# A nanobody against a Brevundimonas glyoxalase

This site on a glyoxalase from an unclassified Brevundimonas mixes methionines and aromatic rings with polar side chains and exposed loop backbone. A binder has to cover the nonpolar surface while compensating any polar group it pulls out of water. All structures and outcomes here are computed, with no experiment behind them.

Target sequence: MLKDFDAVAIIAVSDTERARVFYTDVLGLDAPEDGPGGSLAFKTGGVTLLVYPSEFAGTNKANAVVFGVEGIEAIVAALQAKGAAFATYPAMGMTMDGPIHVSGEVKLVWVKDPDGNLIHLNQGMG

Starting nanobody: QVQLQESGGGLVQAGGSLRLSCAASGSTLFFDLVGWYRQAPGKQREFVAISIGLLTGYAGSVKGRFTISRDNAKNTVYLQMNSLEPEDTAVYYCNVMVAGTVYWGQGTQVTVSA

Predicted structure:
């Protein structure tokens, strides 16, 4: 059954070369390996993210991928310096520090890729 | 659209425990996040706990005493509150995020007596 087989996480984009630039230069991932069908395989920590071209890119408003990070303020500063766009949810009820939703040690950020895919970053989560 | 209703509030003595429930209707979809907040009389609403995927986060004032959990089969979120103190007295609200939209519950009163 499927429990014995590896899965691959995949993110749909409308333009893979634009995504290559974003995921390497803005997000700071290492250069990807080219994959089948024009896809790009990025290694992050212990996993692989496959970015692939699709006409349905940008139709999902939910989180596409989540990163648990340390040093989130420095990461956000670097993203801002690169012109990254953020989604903010002040209605959620946490204190805002720029794009960072803050309560004590808990810090939450949502970065948008060029297609509007949500990349969630969190710190202080268990 | 998602509608939330909290329950399980009430009056409890300091040191006691309560479990709050937040029942969601109108949606059986995966919630991107689920949160608990509280508002004491005359104060601003403050964060209590959040669940994102398999991870949880807590306000410092409740860490170690409160536990957020989910029962996805019942589409319900819980907040287990232990070692309650009078300072925990507030109306407690749950919220969820679905596809970038945040929905709030109506709140349930928790009163902790000395």
């Amino acid at each position: 059954m499927l429990k014995d087989f590896d899965a691959v996480a995949i993110i749909a984009v409308s333009d893979t070369e634009r995504a290559r630039v974003f995921y390497t230069d803005v997000l700071g991932l290492d250069a990807p390996e080219d994959g089948p069908g024009g896809s790009l395989a990025f290694k992050t920590g212990g996993v692989t993210l496959l970015v692939y071209p699709s006409e349905f890119a940008g139709t999902n408003k939910a989180n596409a991928v989540v990163f648990g990070v340390e040093g989130i303020e420095a990461i956000v500063a670097a993203l801002q310096a690169k012109g990254a766009a953020f989604a903010t949810y002040p209605a959620m009820g946490m204190t805002m520090d720029g794009p960072i939703h803050v309560s004590g040690e808990v810090k939450l950020v949502w970065v948008k890729d060029p297609d509007g895919n949500l990349i969630h970053l969190n710190q202080g989560m268990g | 659209q998602v509608q939330l209703q909290e329950s399980g509030g009430g009056l409890v003595q300091a040191g006691g425990s309560l479990r709050l429930s937040c029942a969601a209707s109108g949606s059986t979809l995966f919630f991107d996040l689920v949160g608990w907040y509280r508002q004491a009389p005359g104060k601003q609403r403050e964060f209590v706990a959040i669940s994102i995927g398999l991870l949880t986060g807590y306000a410092g004032s409740v860490k170690g005493r409160f536990t957020i959990s989910r029962d996805n089969a019942k589409n319900t979120v819980y907040l287990q509150m232990n070692s309650l103190e009078p300072e925990d007295t507030a109306v407690y609200y749950c919220n969820v995020m679905v596809a970038g939209t945040v929905y709030w519950g109506q709140g349930t009163q928790v009163t902790v007596s000395a």

Numbering runs sequentially along each chain, without an antibody scheme. In the starting model, binder L33, V102 and W104 gather around target M92, whose backbone hydrogen-bonds to binder Y37 and N95. Binder I50, I52 and L55, all in CDR2, rest against target M125. Each variant is built on and compared with the parent, meaning the best design so far.

## CDR2 and the target's C-terminal tail

The L55N variant is predicted to bind about as well as the parent. Asparagine at this CDR2 position lies against target M125 as leucine does, which suggests that the contact does not need a fully nonpolar side chain. The edit is not kept.

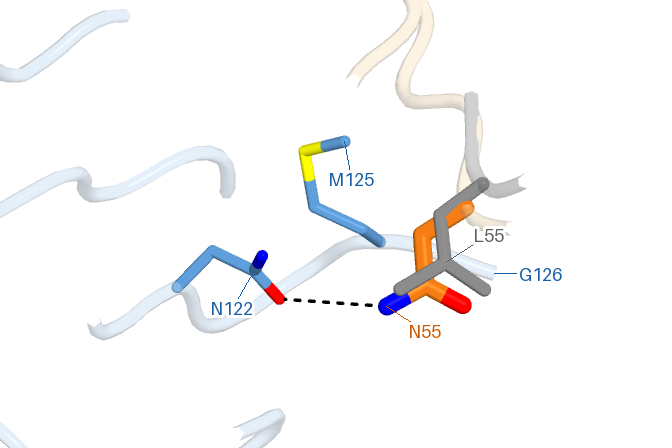
L55N beside target N122, M125 and G126, with the old side chain gray, the new one orange and target residues blue. Only one of the repeated predictions is pictured each time, with dashes for its possible hydrogen bonds; only those that persist from model to model count as bonds in the text.

The I52L, A99Y, V102R mutant is expected to bind far less avidly than the parent. Before the edits, I52 touches target L108, H120 and M125, while A99 and V102 in CDR3 meet target K61 and M92, respectively. The variant has no reliable placement on the target. A charge beside M92 is one possible cause, but the edits cannot be separated.

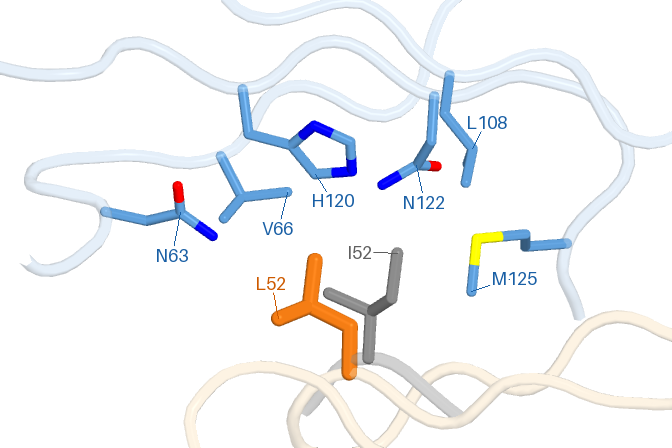
I52L among target V66, L108, H120 and M125.

With I50V, I52M and V102L, the modelled complex seems more loosely bound. V50 still reaches target M125, but M52 gives up target L108 and M125 for V66, keeping H120. L102 touches target A91 as well as M92. Elsewhere, binder D32 leaves target A62, and target M92 loses both its contact with binder L33 and its hydrogen bond to binder N95. Together, these conservative edits appear to shift how the nanobody sits.

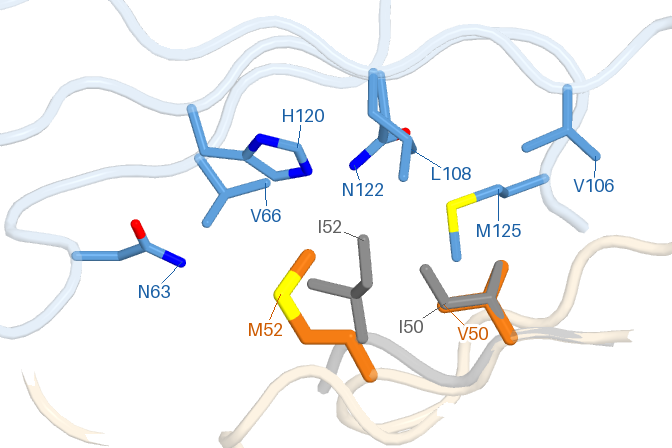
I52M and I50V near target V66, L108, H120 and M125.

I50Y, within CDR2, is predicted to disfavor binding strongly. Isoleucine sits against target M125, whereas tyrosine leaves the binding geometry uncertain. The rigid ring is probably too large for the space.

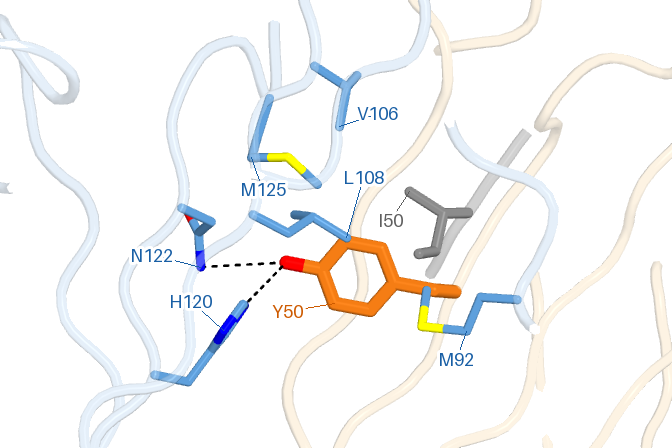
I50Y with target M92, V106, L108 and M125.

For T56I, the computed effect on binding is unfavorable. Both threonine and isoleucine at this CDR2 position make a main-chain hydrogen bond with the backbone of target G126. The edit removes a hydroxyl and adds nonpolar bulk, but the contacts do not explain the decline.

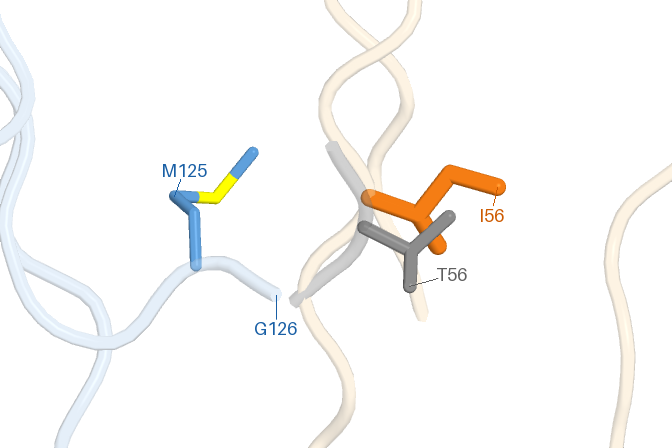
T56I next to target M125 and G126.

The I50W variant is predicted to be a much weaker binder than the parent. Replacing the isoleucine that touches target M125 again leaves no credible bound arrangement. Tryptophan and tyrosine together suggest that this position has little room for an aromatic side chain.

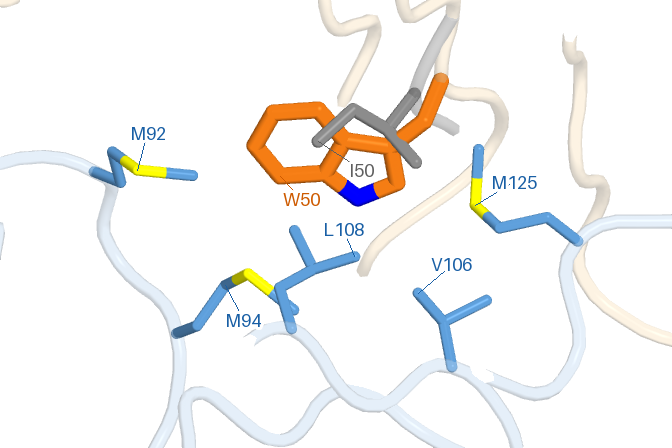
I50W with target M92, M94, V106, L108 and M125.

## CDR3 and the surface around target M92

The L33V, G100M, V102R mutant is expected to bind far less avidly than the parent. In the parent, CDR1 residue L33 touches target M92 and W110, G100 grazes target K61 and Y89, and V102 rests on target M92. The new contacts cannot be assigned with confidence. Shortening one neighbor of M92, charging another and replacing a flexible glycine could each contribute.

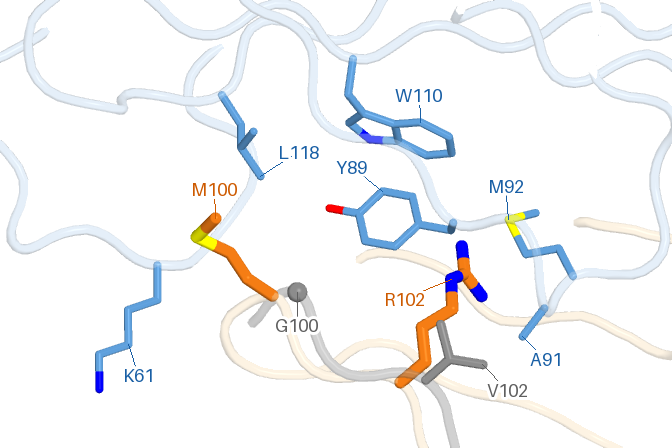
V102R and G100M near target K61, Y89, M92 and W110.

With V102D alone, the modelled complex seems much more loosely bound. Valine offers target M92 a nonpolar surface, and with aspartate the nanobody finds no dependable position. A carboxylate is costly to strip of water, and a methionine side chain gives little in return, which likely explains the loss.

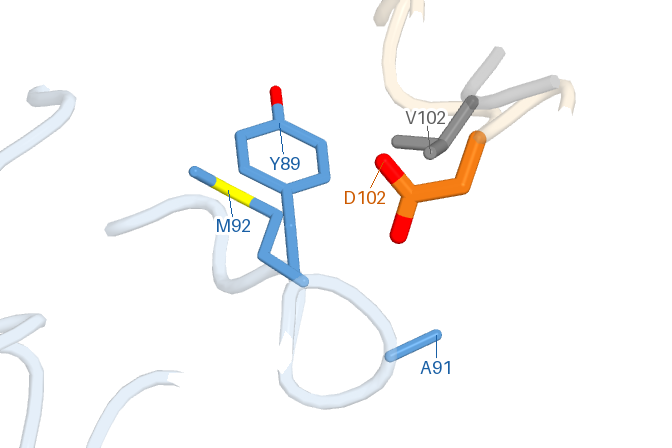
V102D beside target Y89, A91 and M92.

Together, I52H, N95S and A99T are predicted to disfavor binding strongly. They alter the parent's packing on target L108, H120 and M125, its hydrogen bond to the target M92 backbone, and its contact with target K61, in that order. No trustworthy complex emerges. Histidine may be too polar or serine too short, though neither is tested alone.

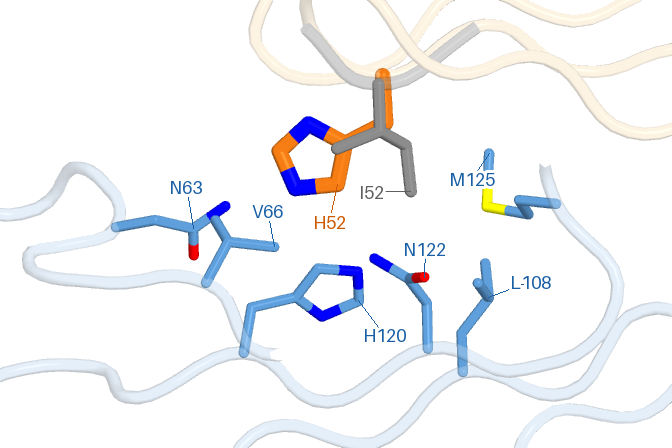
I52H among target V66, L108, H120 and M125.

For M97D, the predicted effect on binding is very unfavorable. This CDR3 methionine lies on the rings of target Y89 and W110, and the aspartate variant cannot be placed reliably. A short, charged side chain is presumably a poor substitute for a flexible thioether on an aromatic surface.

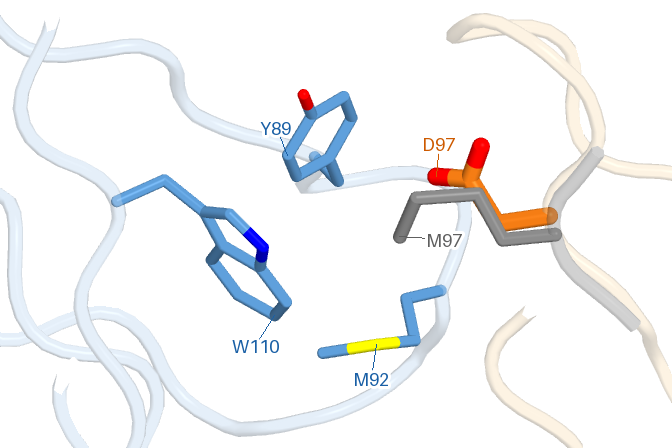
M97D, laid onto the parent's pose, with target Y89, M92 and W110.

## The CDR2 loop and its flanks

The I52L, L55I, V102E variant is predicted to be a far weaker binder than the parent. I52 and L55 both touch target M125 beforehand, and V102 touches target M92, but the edited interface is too uncertain to read. Glutamate may repeat the problem of V102D, although the changes in branching could also matter.

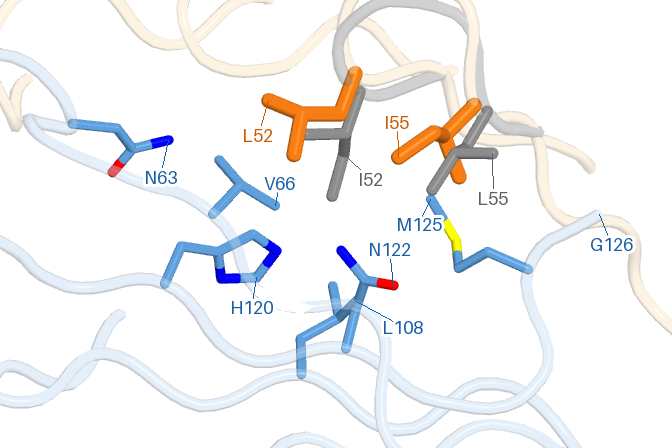
I52L and L55I near target L108, H120, N122 and M125.

The G57T mutant is expected to bind less avidly than the parent. This CDR2 glycine only brushes target V106, G124 and M125, while threonine makes fuller contact with V106 and M125. However, binder T56 loses its hydrogen bond to target G126, and binder K63 loses its salt bridge to target E105. The added side chain may gain local packing by pushing other parts out of alignment.

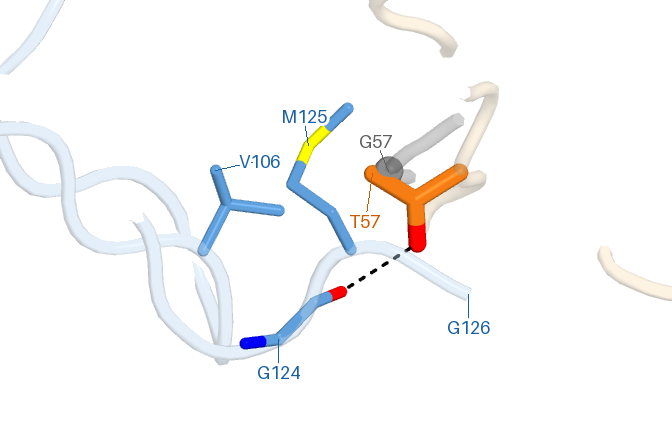
G57T beside target V106, G124, M125 and G126.

With I52L, G57R and A59V, the modelled complex seems far more loosely bound. Of these CDR2 residues, I52 is well packed in the parent, G57 skims the target and A59 has no consistent partner. The variant's orientation is unresolved. Arginine may crowd position 57, as threonine seems to, but I52L is also suspect because every variant carrying it fares badly.

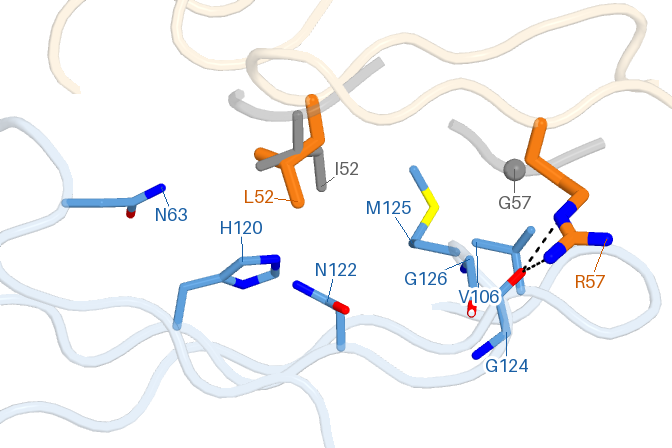
I52L and G57R near target V106, H120, G124 and M125.

Together, G53A, L55R and T56R in CDR2 are predicted to favor binding strongly. R55 keeps the contact that leucine has with target M125 and adds hydrogen bonds to target N122 and the M125 backbone. Arginine suits such a spot because its carbon chain can pack while its tip donates hydrogen bonds. A53 lightly touches target V66, where glycine has no steady contact, and R56 preserves the backbone bond to target G126.

The salt bridge from binder K63 to target E105 disappears, so it seems dispensable in this setting. R55 is a plausible source of the gain, but no variant isolates it. All three edits are carried forward in the new parent.

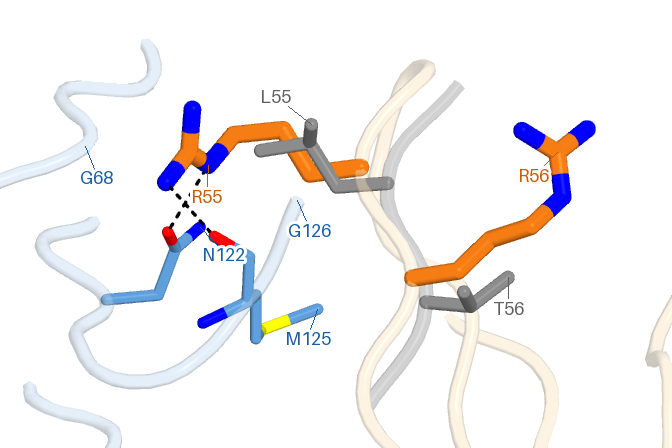
L55R and T56R with target G68, N122, M125 and G126.

For D32E, L54E and R56I together, the computed effect on binding is very unfavorable. In the new parent, CDR1 residue D32 touches target A62 and N63 and hydrogen-bonds to the N63 backbone. L54 grazes target G126, and R56 bonds to that residue's backbone. The variant gives no convincing complex, so the cause stays open, although isoleucine at 56 also fares poorly in T56I.

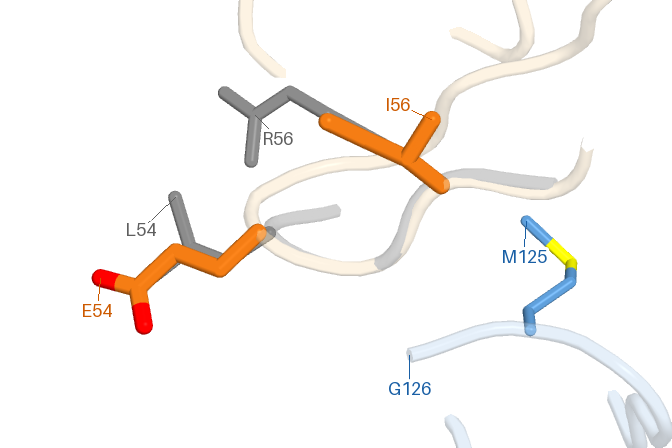
R56I and L54E beside target M125 and G126.

## The CDR3 and CDR2 sides of the interface

The A99Q variant is predicted to be a stronger binder than the parent. Alanine at this CDR3 position simply touches target K61. Glutamine retains that contact and adds hydrogen bonds to target N60 and the K61 backbone. Its amide reaches polar partners that a methyl group cannot use, which probably accounts for the gain. A99Q becomes part of the parent.

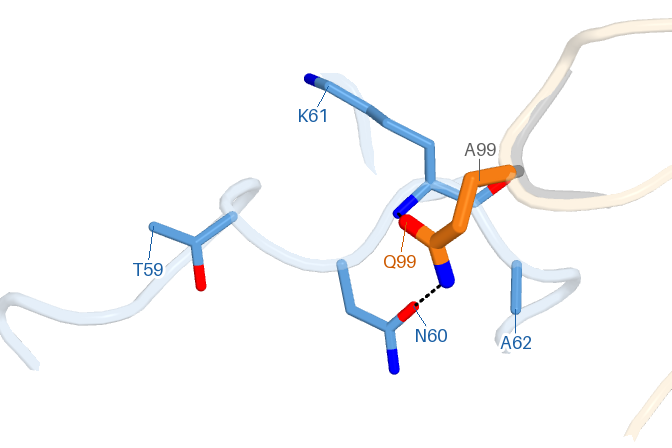
A99Q alongside target T59, N60, K61 and A62.

The R55A, R56S, V102Q mutant is expected to bind far less avidly than the parent. A55 still touches target M125 but loses both of arginine's hydrogen bonds and its contact with target G68. S56 keeps the backbone bond to target G126. Q102 only skims target Y89, A91 and M92, where valine sits firmly on the latter two.

Nearby, binder N95 and W104 lose their hydrogen bonds to the target backbone, and binder Y37 shifts its packing from target G93 to M92. With contacts lost in two regions, no single edit can take the blame.

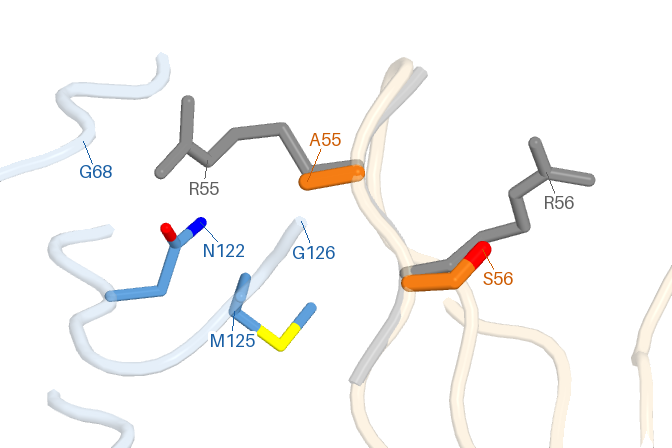
R55A and R56S with target G68, N122, M125 and G126.

With M97L, the modelled complex seems about as tightly bound. In the current parent, methionine rests on target Y89, and leucine reaches both Y89 and W110. Taken with M97D, this suggests that nonpolar character matters more here than the sulfur does. The parent keeps methionine.

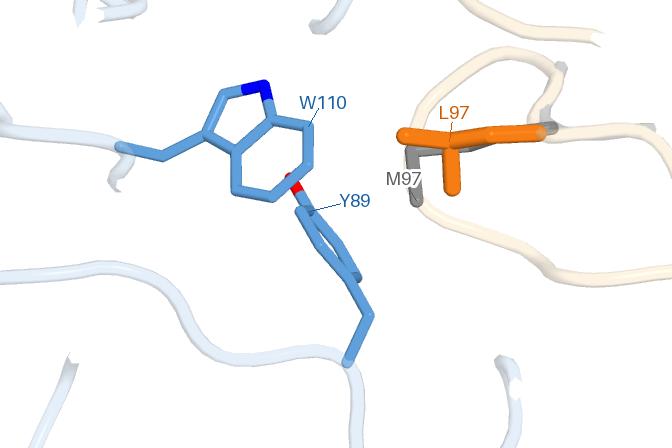
M97L against target Y89 and W110.

I50R, within CDR2, is predicted to disfavor binding strongly. Arginine lies against target M94 and gives up isoleucine's contact with target M125. Like tyrosine and tryptophan, it is probably too large for the original space, and its charge may add to the cost. The edit is not kept.

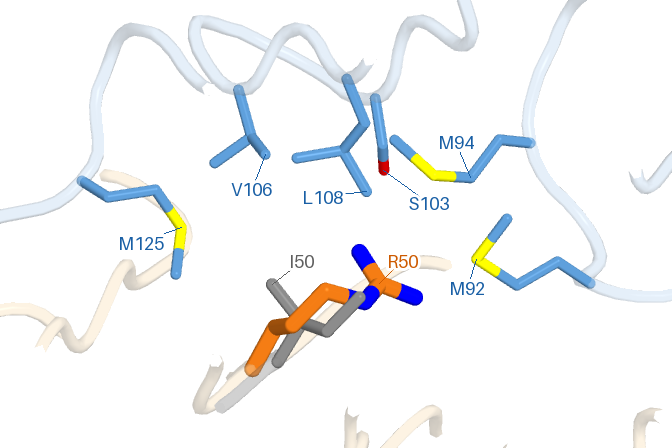
I50R among target M92, M94, V106, L108 and M125.

## The whole interface

The best design overall carries G53A, L55R, T56R and A99Q. It is predicted to bind far better than the starting nanobody, and its interface is modelled with confidence.

Final sequence: QVQLQESGGGLVQAGGSLRLSCAASGSTLFFDLVGWYRQAPGKQREFVAISIALRRGYAGSVKGRFTISRDNAKNTVYLQMNSLEPEDTAVYYCNVMVQGTVYWGQGTQVTVSA

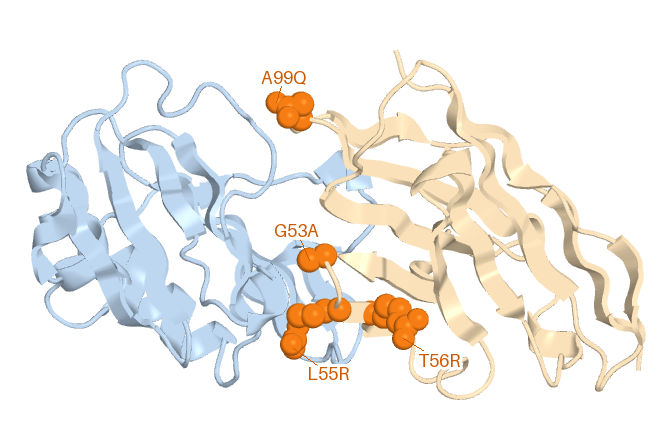
The final complex, with the target pale blue, the binder pale orange and side chains that differ from the start as orange spheres.

The predictions favor nonpolar cover for target M92, M125 and the nearby rings. On the binder, that means isoleucine at 50, valine at 102, and methionine or leucine at 97. L33 and I52 also supply packing, though they are edited only in combination. Framework residues Y37, F47 and W104 complete this surface and remain untested.

Around that center, the predictions favor long polar side chains that keep existing packing while adding hydrogen bonds. Glutamine at 99 is the isolated example, and arginine at 55, accompanied by A53 and R56, fits the same pattern. Binder D32, N95 and the main chain of position 56 provide further bonds to the target backbone.

The predictions argue against aromatic residues or arginine at 50, aspartate at 97 or 102, isoleucine at 56 and added bulk at G57. Other charged or polar residues at 102 also look risky, although that evidence comes only from combined edits.